Scientist: The surface this binder covers runs along the target's first helix, rich in leucine and isoleucine, and onto a more polar patch beside it. The target is a GGDEF domain-containing protein from Aeromonas caviae, and the binder is a 77-residue, three-helix minibinder.

Target: MKQAILKGLGLLNTKIDKLHTDSHTDPMTGLFNRRAMQQMLDEYEAERQPLTVIALDIDHFKAINDRFGHDVGDAVIVSLATLMQQDLRSDAALCRSGGEEFLLLLPGVSLAQAQKIAERLRTRVASHDMEVAGHITISLGVAHWGADATSIAAVLKEADKALYDAKSQGRNCVVVALG

Starting binder: SELEEVLEELDEVLEELEELKEEVDFDDEDPDISKEDFDELLSIFKNTLDLFKNKGPFYAKWYYKRNEKKIERIENQ

In silico complex, binder last:
């Protein structure tokens, strides 16, 4: 009985993967792409699902490309994506929103819990040897949407502002939006 | 089309699982899974398939991913 339901779930997942990958994932990293990200945000807003968002960016990424070439820069992006996915719960959605920009969607996660997640990610990335590029860091901005009168678009702007502030404070840090 | 064939196959799997649930007496038999755990996994299957049909494979994958830890816990019991 247990085997039958688990096989059914496995088949379901396999069939979904076959049809999902081409339109909603970033081919370099396998993460959700910008299209998938926007559709998830629209659904959370429509369902009034509270969430916390973490915007993040690779510190000094242009310098990595300038010094080591774009192949190494691409390898850093792929390694970063893999490293972050290993550290995340299955209900988190990690998206590549730009070239070196990522967004983490945390439904039902409080601001305080998300700040801890962001700090854990920051520390793990900083301690990881990217081989050719060596040690790199990320900067992170955190904002919470309580499913109130505020739009998710406004919360994304607050996360982006917090990320900008993290870079201005010297990079390799987490800033929480003032809400 | 390929999508229609996949959805028909998954509907048949759902029907088989629902029939299996009706055939088993959880009180009188010693099944390898509790009624509560089977119902939870069946709910995940149903909800994932509904999302697949109504919102597409990306929403279905996302919902399934949110439940992976629960599936693994039940699998490892």
């Amino acid at each position: 009985m247990k085997q039958a339901i688990l096989k059914g779930l496995g088949l379901l997942n396999t069939k979904i993967d076959k049809l999902h990958t081409d339109s909603h994932t970033d081919p370099m990293t396998g993460l959700f792409n910008r299209r998938a990200m926007q559709q998830m945000l629209d659904e959370y807003e429509a369902e009034r699902q509270p969430l916390t968002v973490i915007a993040l960016d690779i510190d000094h990424f242009k310098a990595i490309n300038d010094r080591f070439g774009h192949d190494v820069g691409d390898a850093v992006i792929v390694s970063l994506a893999t490293l972050m996915q290993q550290d995340l719960r299955s209900d988190a959605a990690l998206c590549r929103s730009g070239g070196e920009e990522f967004l983490l969607l945390l439904p039902g996660v409080s601001l305080a819990q998300a700040q801890k997640i962001a700090e854990r990610l920051r520390t793990r990335v900083a301690s990881h040897d990217m081989e050719v590029a060596g040690h790199i860091t990320i900067s992170l901005g955190v904002a919470h949407w309580g499913a109130d009168a505020t739009s998710i678009a406004a919360v994304l702007k607050e996360a982006d502002k917090a990320l900008y502030d993290a870079k201005s404070q010297g990079r390799n840090c987490v800033v929480v939006a003032l809400g | 089309s390929e999508l229609e064939e996949v959805l028909e196959e998954l509907d048949e799997v759902l029907e088989e699982l629902e029939e299996l649930k009706e055939e088993v007496d959880f009180d009188d038999e010693d099944p390898d899974i509790s009624k509560e755990d089977f119902d939870e996994l069946l709910s995940i299957f149903k909800n994932t398939l509904d999302l697949f049909k109504n919102k597409g494979p990306f929403y279905a994958k996302w919902y399934y991913k949110r439940n992976e830890k629960k599936i693994e816990r039940i699998e490892n019991q």

Colleague: The structures and all effects on binding are computed, so they are plausible estimates rather than measurements.

Scientist: What does L to M at position 17, in the binder's first helix, do?

Colleague: The predicted effect is neutral. Methionine lies against the target's A4 and I5 just as leucine does, so the starting design remains the current lead.

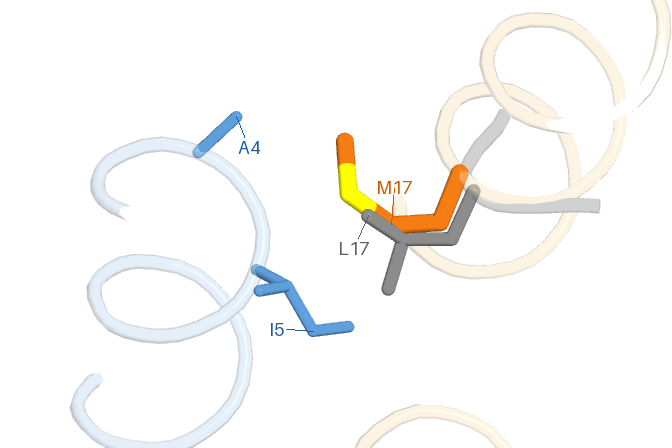
L to M at binder position 17 near target A4 and I5, with the old side chain gray, the new one orange and target residues blue. Each close-up shows one of several predicted models, with close polar atoms joined by dashes; the text follows the consensus of the predictions, so the two can differ.

Scientist: And L to Y at position 41, in the second helix?

Colleague: That candidate ranks lower. Leucine nestles against the target's I5 and L9, whereas with tyrosine the binder cannot be placed reliably. A bulky, polar-tipped ring may not fit there.

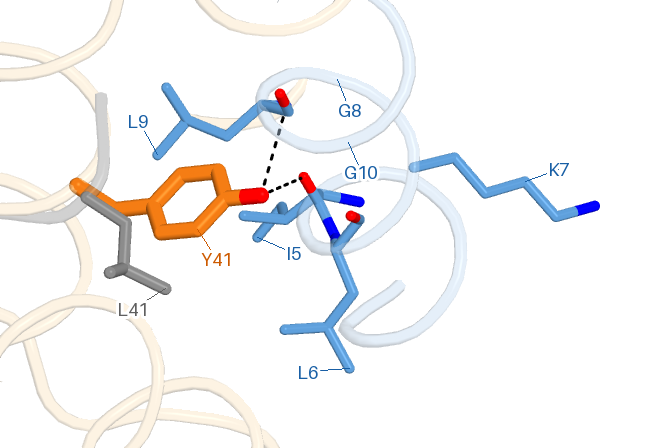
L to Y at binder position 41, with target I5 through G10.

Scientist: What about L to K at position 42?

Colleague: The ranking holds level. Either side chain only grazes the target's I5, which may be why a charge is tolerated. Hydrogen bonds to target M1 and Y44 disappear elsewhere without evident cost.

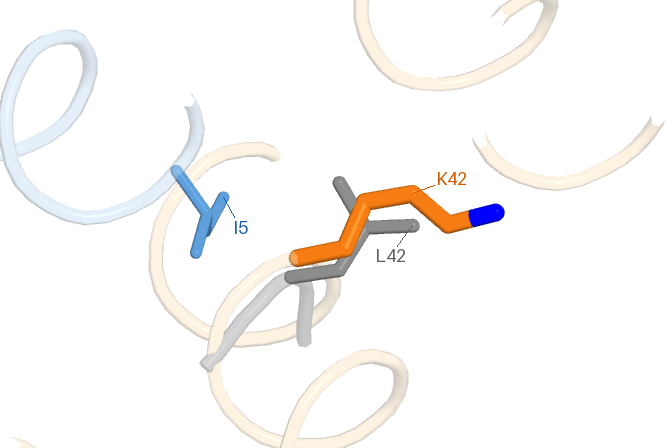
L to K at binder position 42, with target I5.

Scientist: Suppose we combine F to R at position 45, Y to V at 59 and I to L at 74.

Colleague: The predicted effect is negative. In the current lead, F45 covers the target's G8, L9 and L12, Y59 meets Q39 and E43, and I74's backbone bonds to K2. The candidate has no dependable binding arrangement. Charge on that greasy patch is my suspect, but no mutation is isolated.

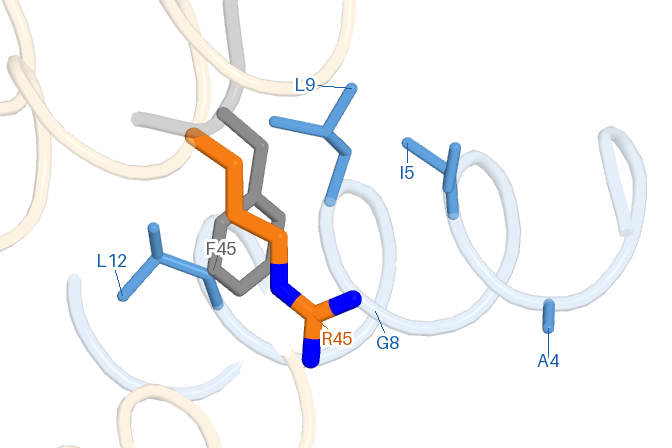
F to R at binder position 45, with target A4, I5, G8, L9 and L12.

Scientist: How about F to Y at position 38, Y to M at 59 and K to R at 65?

Colleague: This ranks higher and becomes the current lead. Y38 keeps phenylalanine's contacts with the target's M1 and I5. M59 gives up a hydrogen bond to the Q39 backbone but adds hydrophobic contact with M40, while R65 loses lysine's backbone bond to S90. All three carry forward, though none can be credited alone.

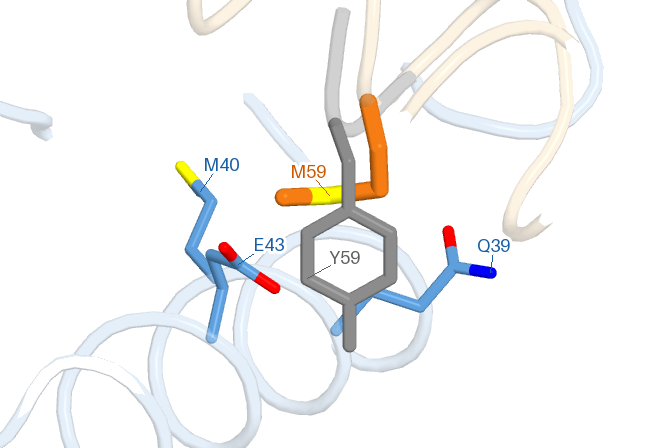
Y to M at binder position 59, with target Q39, M40 and E43.

Scientist: What comes of E to Y at position 2, L to R at 20 and Y to W at 38?

Colleague: Together their predicted effect is neutral. Y2 rests on the target's L19, which glutamate only brushes, R20 shifts from M1 to A4, and W38 still covers M1 and I5. Gains and losses could be cancelling, and the current lead stays.

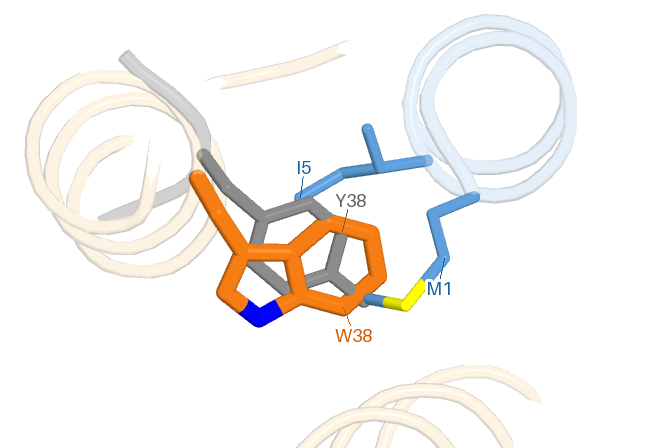
Y to W at binder position 38, with target M1 and I5.

Scientist: And V to A at position 24, in the loop after the first helix?

Colleague: It ranks alongside the current lead. Alanine still reaches the target's M1, so valine's extra bulk seems dispensable.

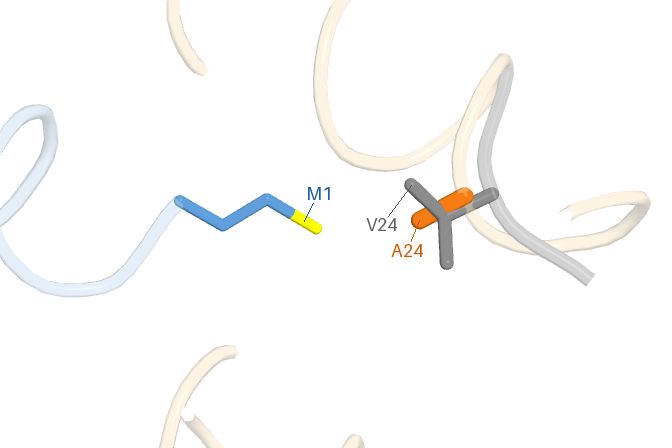
V to A at binder position 24, with target M1.

Scientist: What about V to F at position 6, L to E at 41 and K to R at 61?

Colleague: The combination ranks lower. F6 trades the target's L19 for L11, and binder E9 loses its salt bridge to K15. E41 touches I5 but no longer L9. R61 keeps the salt bridge to D17 but drops the hydrogen bond to N13. An acid against hydrophobic residues is plausibly costly, though any of the three could contribute.

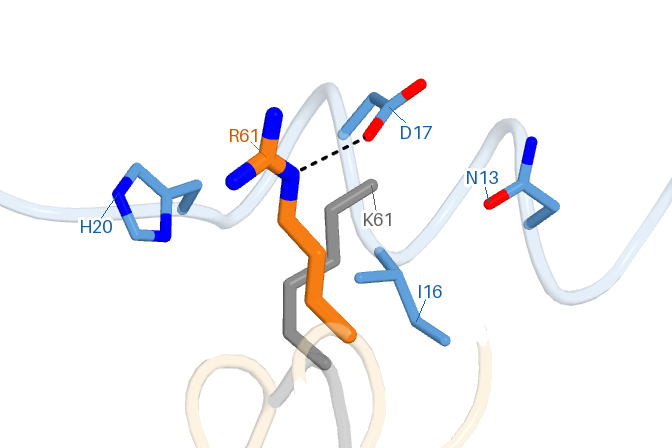
K to R at binder position 61, with target N13, I16, D17 and H20.

Scientist: Does L to F at position 17 matter?

Colleague: The ranking is essentially unchanged. The ring keeps the target's A4 and I5 and extends to G8, so there seems to be room, but no predicted reward for filling it.

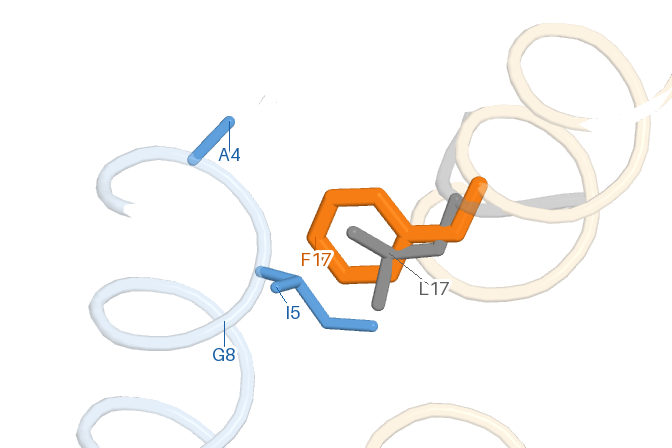
L to F at binder position 17, with target A4, I5 and G8.

Scientist: And E to A at position 75, late in the third helix?

Colleague: Its predicted effect is neutral. The hydrogen bond to the target's K2 comes from the binder's backbone, which alanine also supplies, and contact with L6 survives.

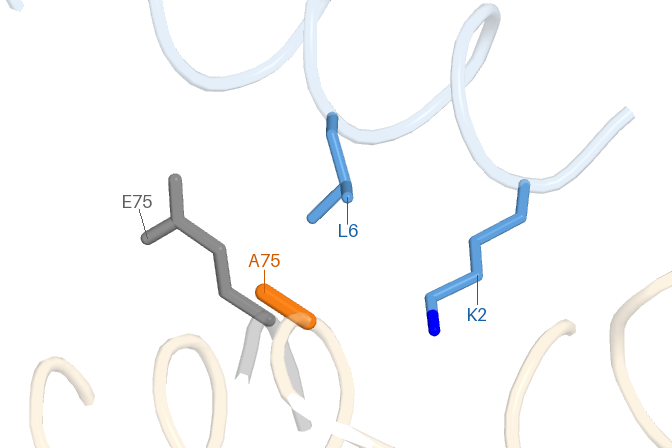
E to A at binder position 75, with target K2 and L6.

Scientist: What happens with F to S at position 58, early in that helix?

Colleague: The predicted effect is positive, making this the current lead. Phenylalanine leans on the target's H24, F32 and A36. Serine still touches F32 and hydrogen bonds to D22 through both backbone and side chain. Binder K55 also gains a backbone bond to H24. A small polar residue probably lets this region settle against the target's loop.

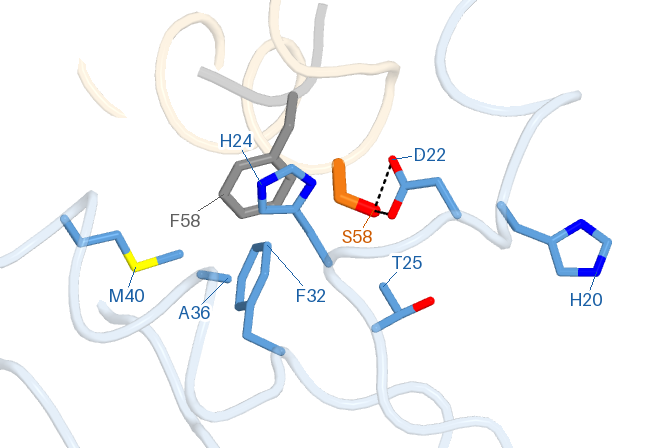
F to S at binder position 58, with target residues including D22, H24, F32 and A36.

Scientist: With S58 in place, how does L to F at position 17 fare?

Colleague: It ranks level with the current lead. The ring again adds the target's G8 to A4 and I5, while binder E9 loses its salt bridge to K15. Leucine stays.

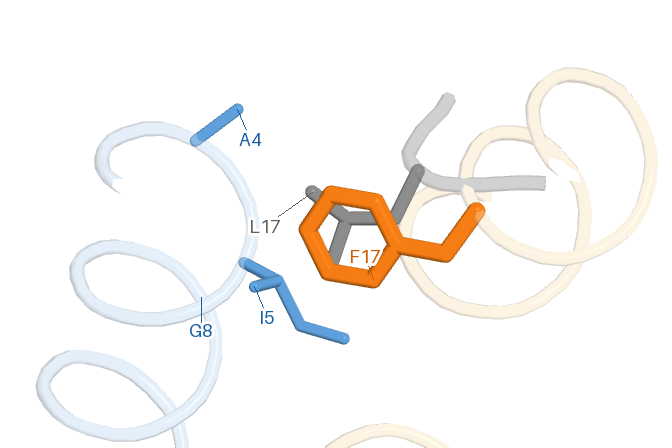
L to F at binder position 17, with target A4, I5 and G8.

Scientist: What about L to M at position 41?

Colleague: There is no real change in rank. Methionine preserves the contacts with the target's I5 and L9. Given the tyrosine result, this site appears to suit a nonpolar chain of about leucine's size.

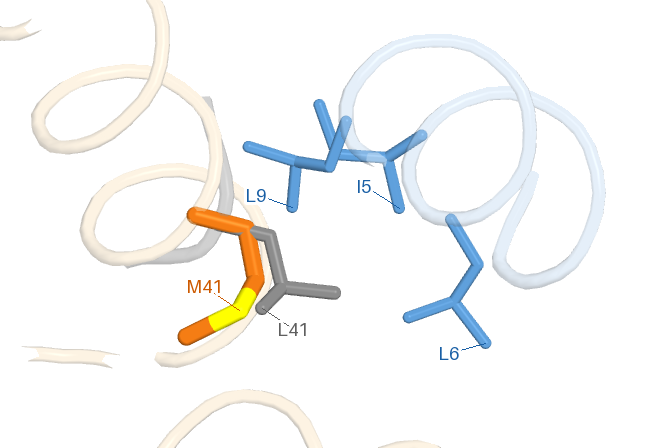
L to M at binder position 41, with target I5, L6 and L9.

Scientist: And D to E at position 39, in the second helix?

Colleague: The predicted effect is negligible. Neither acid makes lasting contact with the target, so the extra length presumably has nothing to act on.

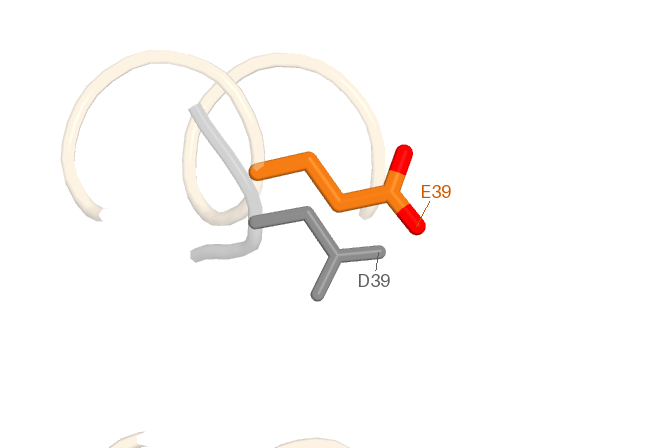
D to E at binder position 39, with no target residue close enough to draw.

Scientist: How does S to G at position 58 compare?

Colleague: It ranks lower. Glycine keeps the backbone bond to the target's D22 but loses the side-chain bond and the contact with F32. Serine therefore seems to offer more than smallness, and glycine may also loosen the helix.

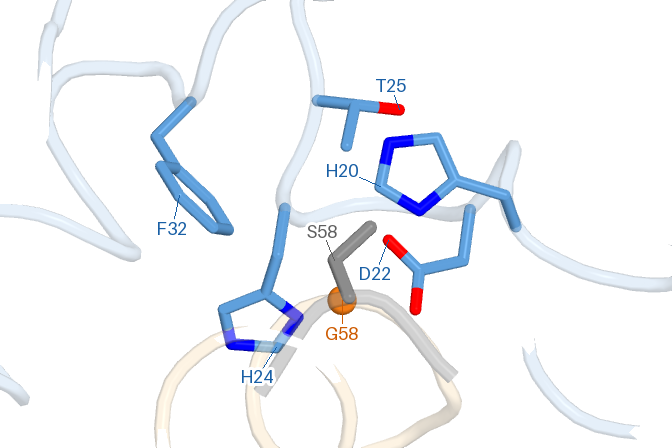
S to G at binder position 58, with target H20, D22, H24, T25 and F32.

Scientist: And L to F at position 51, in the second helix?

Colleague: Here the predicted effect is positive, and the mutation is kept. Leucine has no consistent partner on the target, while phenylalanine reaches E43. The ring probably lies along that glutamate's carbon chain, extending the interface.

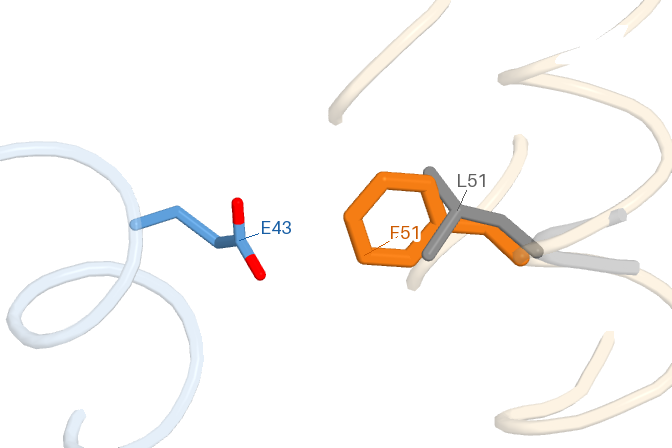
L to F at binder position 51, with target E43.

Scientist: Which design is best overall?

Colleague: That one, carrying Y38, F51, S58, M59 and R65. It ranks far higher than the start, and its interface is predicted with confidence.

Final binder: SELEEVLEELDEVLEELEELKEEVDFDDEDPDISKEDYDELLSIFKNTLDFFKNKGPSMAKWYYRRNEKKIERIENQ

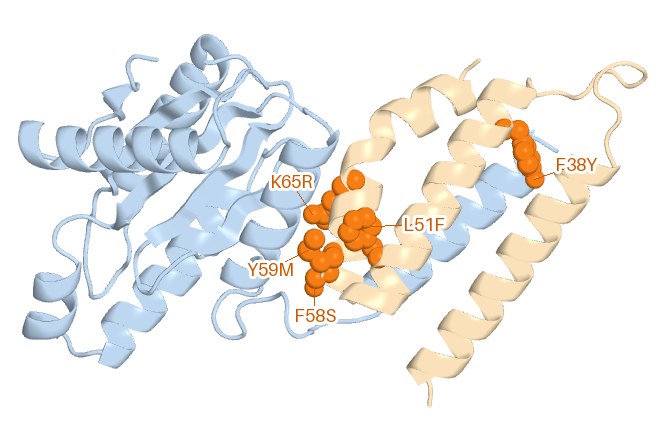
The final complex, with the target pale blue, the binder pale orange and side chains that differ from the start as orange spheres.

Scientist: So what does this target want from a binder?

Colleague: The predictions favor a hydrophobic face along its first helix, supplied by binder L10, L17, Y38, L41, F45 and F52. Position 17 accepts leucine, methionine or phenylalanine, while 41 takes leucine or methionine. At the neighboring patch, they favor serine at 58 to bond with target D22, and phenylalanine at 51 to reach E43.

Binder M59 and W62 cover target M40, and binder E9, K61 and R66 form salt bridges with target K15, D17 and E47, though none of these is tested alone. Positions 24, 39, 42 and 75 tolerate the changes tried. The predictions argue against tyrosine at 41, glycine in place of S58 and, less certainly, charges at 41 or 45, where the target presents its hydrophobic stripe.